The target is a DUF952 domain-containing protein from Demequina, and the binder is an antibody Fv with a heavy and a light chain.

Target sequence: MTILHVTRRTDWEAGRDAGSYELSGRDLTLADEGFIHFSYPHQCAATAARIWPDQPADLVVLVVDEEKARGAGVEVVDEGSTELFPHLYGALLPAWVDDVLPATWVEGAFTW

Starting antibody: VH: QVQLVQSGGGVVQPGRSLKLSCLASGYKSKSYDMNWVKQRPGRGLEWIGRIDMFDGAKHYNQDFKDRFTISRDKSKNTLYLQMNSLRPEDTAVYYCAREQGYRKTDWGQGTLVTVSS VL: DIQMTQSPSTLSASVGDRVTITCKASENIGTKLSWYQQKPGKAPKLLIYGASNLQTGVPSRFSGSGSGTDFTLTISSLQPDDFATYYCGQRYSFTHTFGQGTKVEVK

In silico complex, binder last:
Amino acid sequence: MTILHVTRRTDWEAGRDAGSYELSGRDLTLADEGFIHFSYPHQCAATAARIWPDQPADLVVLVVDEEKARGAGVEVVDEGSTELFPHLYGALLPAWVDDVLPATWVEGAFTW
Amino acid sequence: QVQLVQSGGGVVQPGRSLKLSCLASGYKSKSYDMNWVKQRPGRGLEWIGRIDMFDGAKHYNQDFKDRFTISRDKSKNTLYLQMNSLRPEDTAVYYCAREQGYRKTDWGQGTLVTVSS
Amino acid sequence: DIQMTQSPSTLSASVGDRVTITCKASENIGTKLSWYQQKPGKAPKLLIYGASNLQTGVPSRFSGSGSGTDFTLTISSLQPDDFATYYCGQRYSFTHTFGQGTKVEVK
Repeated sequence: MTILHVTRRTDWEAGRDAGSYELSGRDLTLADEGFIHFSYPHQCAATAARIWPDQPADLVVLVVDEEKARGAGVEVVDEGSTELFPHLYGALLPAWVDDVLPATWVEGAFTW
Repeated sequence: QVQLVQSGGGVVQPGRSLKLSCLASGYKSKSYDMNWVKQRPGRGLEWIGRIDMFDGAKHYNQDFKDRFTISRDKSKNTLYLQMNSLRPEDTAVYYCAREQGYRKTDWGQGTLVTVSS
Repeated sequence: DIQMTQSPSTLSASVGDRVTITCKASENIGTKLSWYQQKPGKAPKLLIYGASNLQTGVPSRFSGSGSGTDFTLTISSLQPDDFATYYCGQRYSFTHTFGQGTKVEVK
């Protein structure tokens, strides 16, 4: 299943260059949260709007095949309050990222 | 070092109201659930409901929904349980519990509420 | 709501015994099942998450197994510190539920 993570381009580049992406969400580390927040494709736009209401221009979408993480022994668990979202219980390795898509805001809608 | 410090309990007459508080600290997570759990003397745990501390979404055990309201003050990092029209069977210890994903659950120390004439 | 049924309600045991507690869900909950330990006058404590994973600091004599509807908590060799009440709790649905509890007491 494809899962998506929205982050700042520079944060992704730092994680890629370090060989390990360890942020969970906007201004939130994996260590602090305990997992990395992901979304399924149908959840991504609403989630981005909620987390990034100031609509910054420098966001990217990390496209991940959750089976690559699971194959390395890292859990992906569906959790949530009103809707279930995929949570990655470990660092995201660059090798698991199939694509890095630039994102834009079109009339307030998050587009990637 | 997550800490959940509870307050607001006590002895109250039937028909009255109480508001319990749970002050949370010692973490930087912004996306977690807070729960209220009831335990009558000598009885098991009974889930009352929960609130997502980020967006305020709530879920209740239907047995409590008509008299109990869960709320939060995001700026004070505080969870509340408003209990109305209290009955003797509401006499219990009430716990708040914090859930951060499926791997972390922290509990407050519990607050005794006694409903007695 | 998903109902959780524990067996037995009370269990008398001696130090060194192997203790088995079961929890049955009224519908398939995958592995979204937690086990809690509670001692008199204390808050519950998470022992096992995701049906089989030990929480940090929990002794290895505790183990959990199962998926779907049938779950087991096992204490391989009961110690004095293990006399307590144990609860299962499901987190599969948005409305959480607990089993009624199993009291493990001195024989």

The site combines helical residues (A31 to E33, R50, I51), a strand carrying V77 to E79, and loops that supply L28, G34, F35, H37, E75, G80 to L84 and Y89. Numbering runs sequentially along each chain, and antibody residues are marked heavy or light. All structures and binding effects described here are computed, not measured.

At the start, heavy CDR-H1 meets target D32 and E33, while heavy F54 rests against target R50. In CDR-H3, heavy Q100 hydrogen-bonds to the target backbone, and heavy Y102 and R103 engage target E75 and Y89. Heavy D33, D52 and H59 converge on target S81, and light F94 lies along the same loop. Each mutant is made from the running best and compared with it.

Heavy D33L is likely to benefit binding relative to the starting design. The CDR-H1 aspartate hydrogen-bonds to target S81, whereas leucine makes nonpolar contact with it. Heavy D52 and H59 also lose their bonds to that serine, and heavy D55 gains a salt bridge to target R50. A plausible inference is that the original hydrogen bonds do not repay the cost of stripping water from a carboxylate. This mutant becomes the running best.

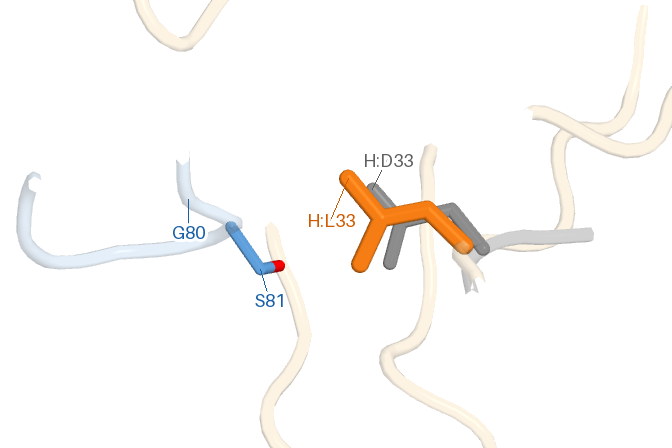
Heavy D33L beside target G80 and S81, with the old side chain gray, the new one orange and target residues blue. In every panel, a dashed line is a polar contact in that particular model; the text counts only contacts that most of the models share.

Heavy S29G is predicted to leave the stability of the complex about unchanged. The serine's hydrogen bond to target E33 gives way to a backbone-to-backbone bond with target D32, and the heavy D55 salt bridge disappears. Gains and losses seem to balance, and serine stays.

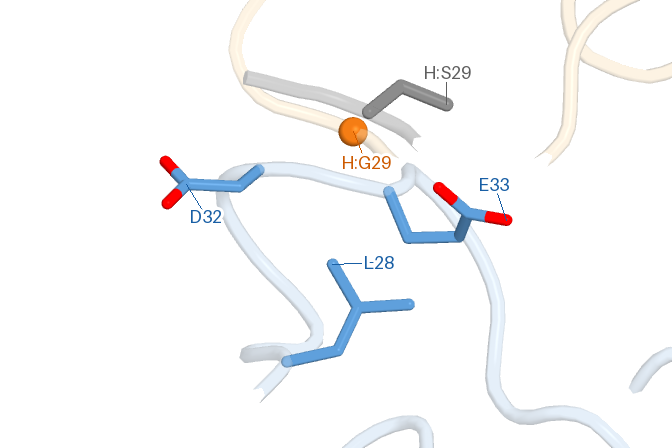
Heavy S29G with target L28, D32 and E33.

For heavy S31T/Y102I/R103V, the computed call is strongly unfavorable. Isoleucine keeps the backbone bonds of heavy Y102 but loses its hydrogen bond to target E75 and its packing against target V77 and E79. Valine touches target G34 and Y89 but cannot replace the arginine's salt bridge to E75. The threonine, like the serine before it, only grazes the target. Leaving E75 without either partner is a likely cost, though the replacements cannot be judged separately here.

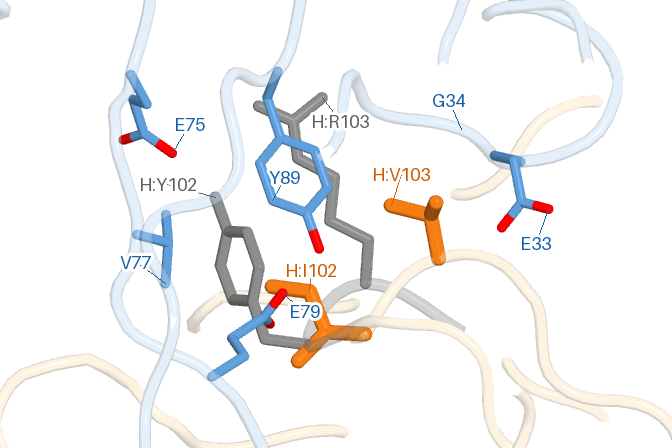
Heavy Y102I/R103V with target E75, V77, E79 and Y89.

Heavy K30N/S31F with light T95D is likely to improve binding over the running best. Heavy S31 only brushes target E33 and H37, but phenylalanine reaches target L28, H37 and I51, a surface suited to a large hydrophobic ring. Heavy position 30 gives up its contact with target L28, and light position 95 has no lasting contact in either form. Nearby, heavy K28 gains a salt bridge to target D32, and heavy Q100 trades a bond to the D32 backbone for one to target E33. The ring is an attractive explanation, but no mutant isolates it. All three replacements are carried forward.

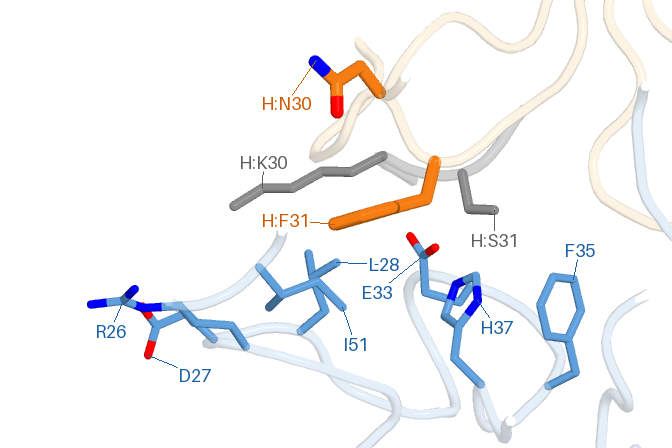
Heavy S31F/K30N with target residues including L28, H37 and I51.

Light H96S is predicted to stabilize the complex. Neither side chain at this CDR-L3 position makes sustained contact with the target, so the effect is presumably indirect. Light R91 gains a hydrogen bond to the backbone of target G80 and light F94 settles against that glycine, while heavy R50 and A57 lose bonds to target S81. The smaller residue may let CDR-L3 seat differently. This mutant is the new running best.

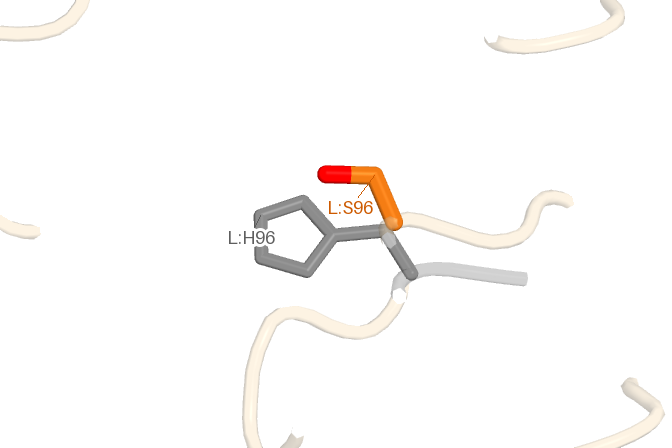
Light H96S, with no target residue near enough to be drawn.

For light G30K, the computed call is neutral. This CDR-L1 position stays clear of the target as either glycine or lysine, so the added charge finds no steady partner despite the acidic site. Glycine is retained.

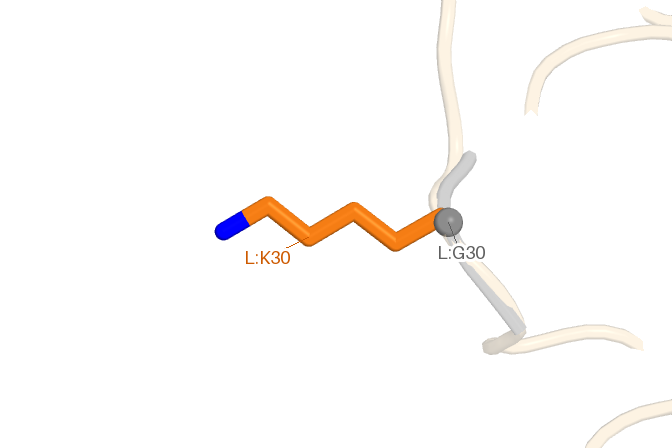
Light G30K, with no target residue within drawing range.

Heavy G101R is likely to be highly detrimental to binding. The CDR-H3 glycine lies in glancing contact with target F35, E79 and Y89. The mutant cannot be placed reliably on the target, so its contacts are unknown. Arginine may be too bulky here, or the loop may need a backbone shape that glycine permits.

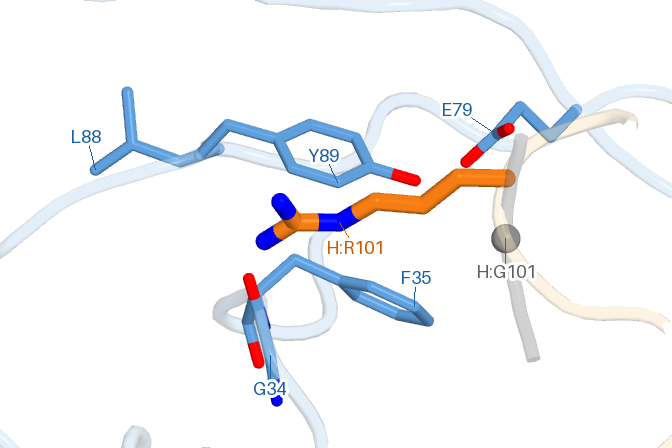
Heavy G101R laid onto the earlier design's pose, near target F35, E79 and Y89.

Heavy L33Q is predicted to destabilize the complex greatly. Glutamine still lies against target S81, and heavy D52 regains its hydrogen bond there, while heavy R50 loses contact with the serine. As with the original aspartate, a polar residue fares worse than leucine, which suggests that this partly covered position favors a hydrocarbon side chain.

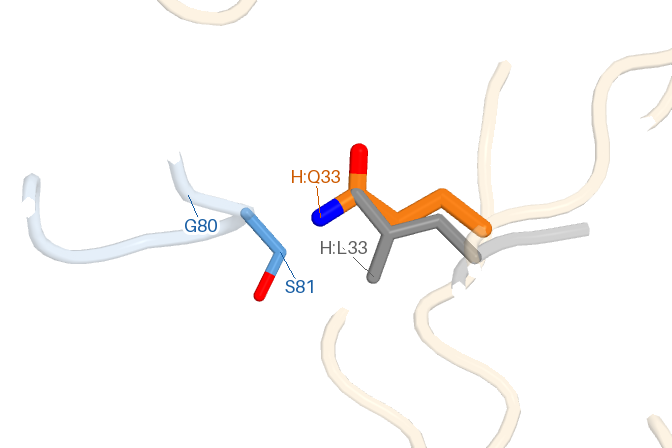
Heavy L33Q beside target G80 and S81.

For heavy E99D, the computed call is strongly unfavorable. The glutamate makes no persistent contact with the target, yet shortening it by one methylene leaves the antibody without a dependable modelled pose. Interface contacts do not explain this; the residue may support the shape of CDR-H3 from within.

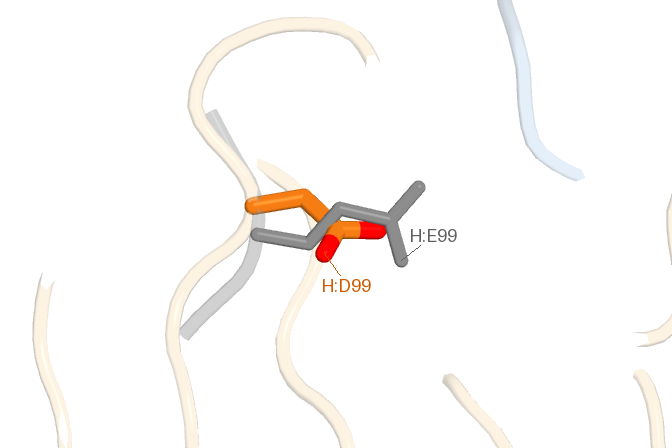
Heavy E99D, with no target residue close enough to appear.

Heavy D55F/Y102R/R103E is likely to weaken binding relative to the running best. Heavy F55 packs against target R50 and bonds to it through the backbone, where aspartate only skimmed it. Heavy R102 takes over the salt bridge to target E75 but lacks the tyrosine's packing against target V77 and E79, and heavy E103 disengages. Relocating the positive charge and adding a ring elsewhere apparently fail to make up for the original pair.

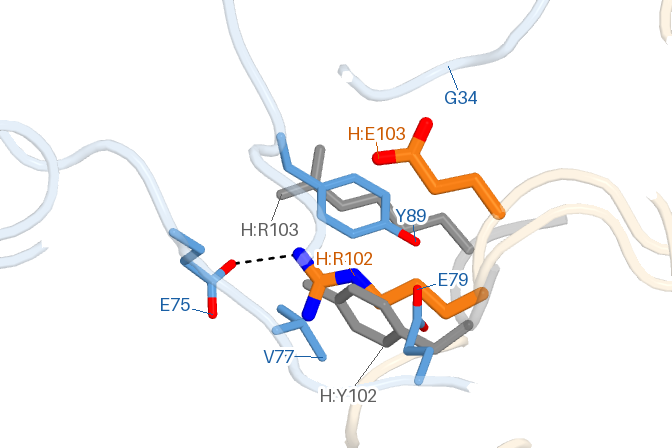
Heavy Y102R/R103E with target E75, V77, E79 and Y89.

Heavy Y102F is predicted to destabilize the complex. The ring keeps its packing against target V77, E79 and Y89, and the backbone bonds survive, but the hydrogen bond to target E75 goes with the hydroxyl. Heavy Q100 also slips off target F35. Since the chemical difference is so small, the hydroxyl itself appears to matter.

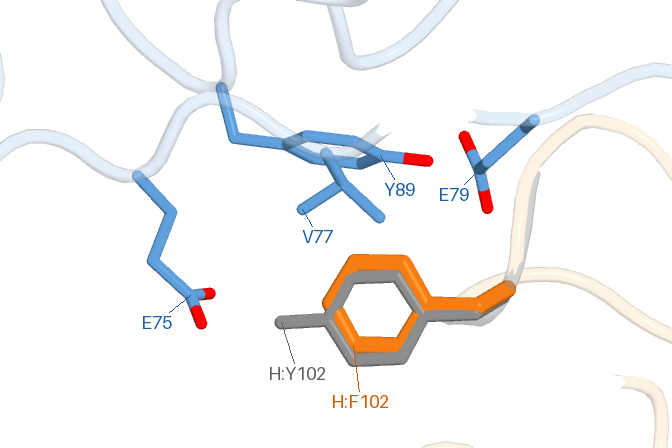
Heavy Y102F with target E75, V77, E79 and Y89.

For heavy Q100N/G101E with light R91K, the computed call is strongly unfavorable. In the running best, heavy Q100 bonds to target E33 and its backbone and leans on target F35, while light R91 bonds to the backbone of target G80. The mutant yields no trustworthy pose. Shorter side chains might fall short of these partners, and glutamate puts bulk and negative charge near target E79, but the blame cannot be apportioned.

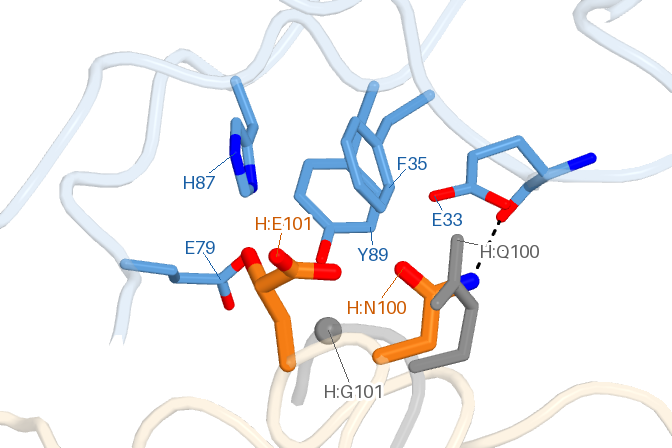
Heavy Q100N/G101E with target E33, F35, E79 and Y89.

Heavy S29G, now in the current running best, is likely to be neutral for binding. The serine's bond to target E33 is lost, its contact with target L28 fades, and the heavy K28 salt bridge to target D32 opens. These contacts seem to contribute little overall, and the running best stands.

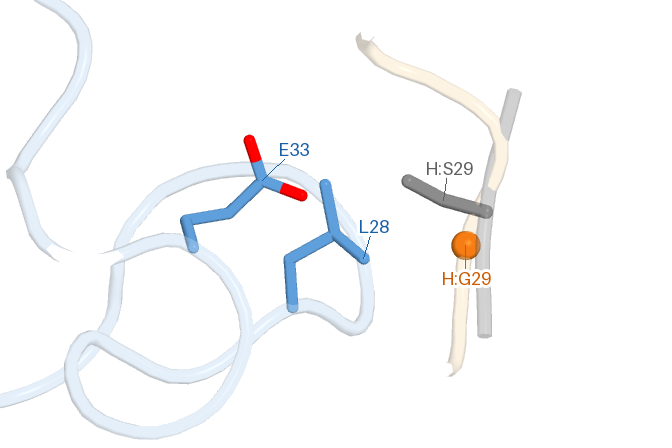
Heavy S29G with target L28 and E33.

Heavy R103G is predicted to make the complex less stable. Removing the side chain eliminates the salt bridge to target E75 and the packing against target Y89. Heavy Q100 also loses its hold on target E33 and F35. This single replacement suggests that the arginine both pairs with the acid and helps keep CDR-H3 seated.

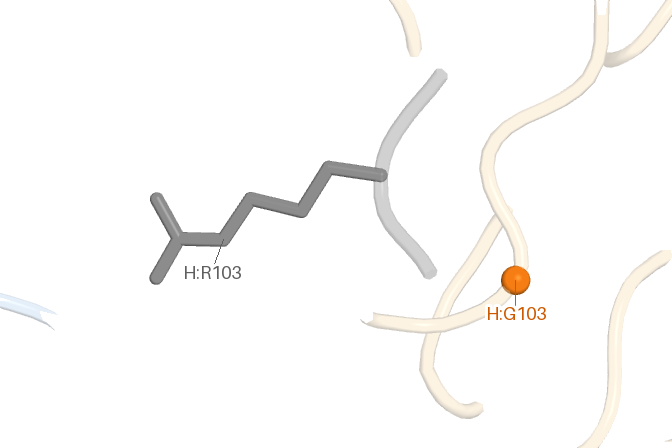
Heavy R103G with the old binder laid onto the new pose and no target residue near enough to be drawn.

For heavy L33E/F54L with light K32R, the computed call is strongly unfavorable. Heavy E33 forms new hydrogen bonds to target S81 and its backbone. However, heavy L54 scarcely reaches target R50, where phenylalanine covered both R50 and I51, and light R32 loses the lysine's bond to the backbone of target D78. Any of these may contribute, and the result is consistent with a nonpolar preference at heavy position 33.

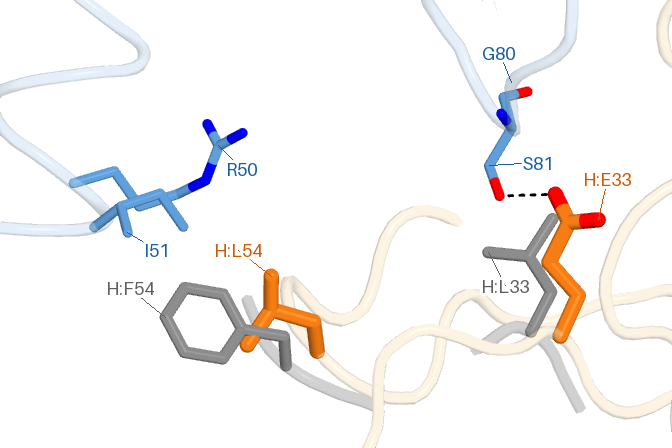
Heavy L33E/F54L with target R50, I51, G80 and S81.

Light F94Y is likely to be detrimental to binding. Phenylalanine lies along the target loop from G80 to L84. Tyrosine adds a hydrogen bond to the backbone of target T82 but packs only against S81 and T82, and light K32 loses its bond to target D78. Accommodating the hydroxyl probably shifts the ring, trading broad contact for one polar interaction.

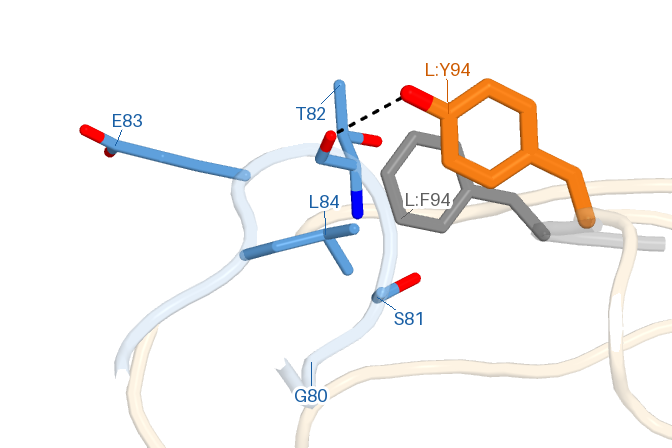
Light F94Y along target G80 to L84.

The best design overall carries heavy K30N/S31F/D33L and light T95D/H96S. It is predicted to bind far better than the starting antibody, with a confidently modelled interface.

Final antibody: VH: QVQLVQSGGGVVQPGRSLKLSCLASGYKSNFYLMNWVKQRPGRGLEWIGRIDMFDGAKHYNQDFKDRFTISRDKSKNTLYLQMNSLRPEDTAVYYCAREQGYRKTDWGQGTLVTVSS VL: DIQMTQSPSTLSASVGDRVTITCKASENIGTKLSWYQQKPGKAPKLLIYGASNLQTGVPSRFSGSGSGTDFTLTISSLQPDDFATYYCGQRYSFDSTFGQGTKVEVK

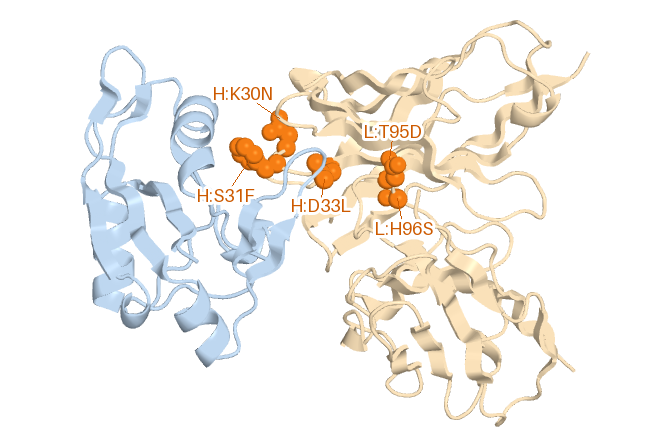
The final complex, with the target pale blue, the antibody pale orange and side chains that differ from the start as orange spheres.

The predictions favor an interface anchored by CDR-H3, with tyrosine at heavy 102 and arginine at heavy 103 to engage target E75 and cover Y89. They favor keeping heavy E99, Q100 and G101 intact, although the evidence for Q100 comes only from a combined mutant.

Around this anchor, the preferred side chains are largely nonpolar: leucine at heavy 33 against target S81, and phenylalanine at light 94 along target G80 to L84. Phenylalanines at heavy 31 and 54, facing target L28, R50 and I51, fit the same pattern but are not tested alone. Light K32 and R91 supply bonds to the target backbone, and serine is favored over histidine at light 96. Heavy 29 and light 30 tolerate the replacements tried.

The changes to avoid are polar residues at heavy 33, bulk at heavy 101, shortening heavy E99 and removing either partner of target E75. Extra hydrogen bonds to target S81 or T82 are not predicted to help when they come at the expense of nonpolar packing.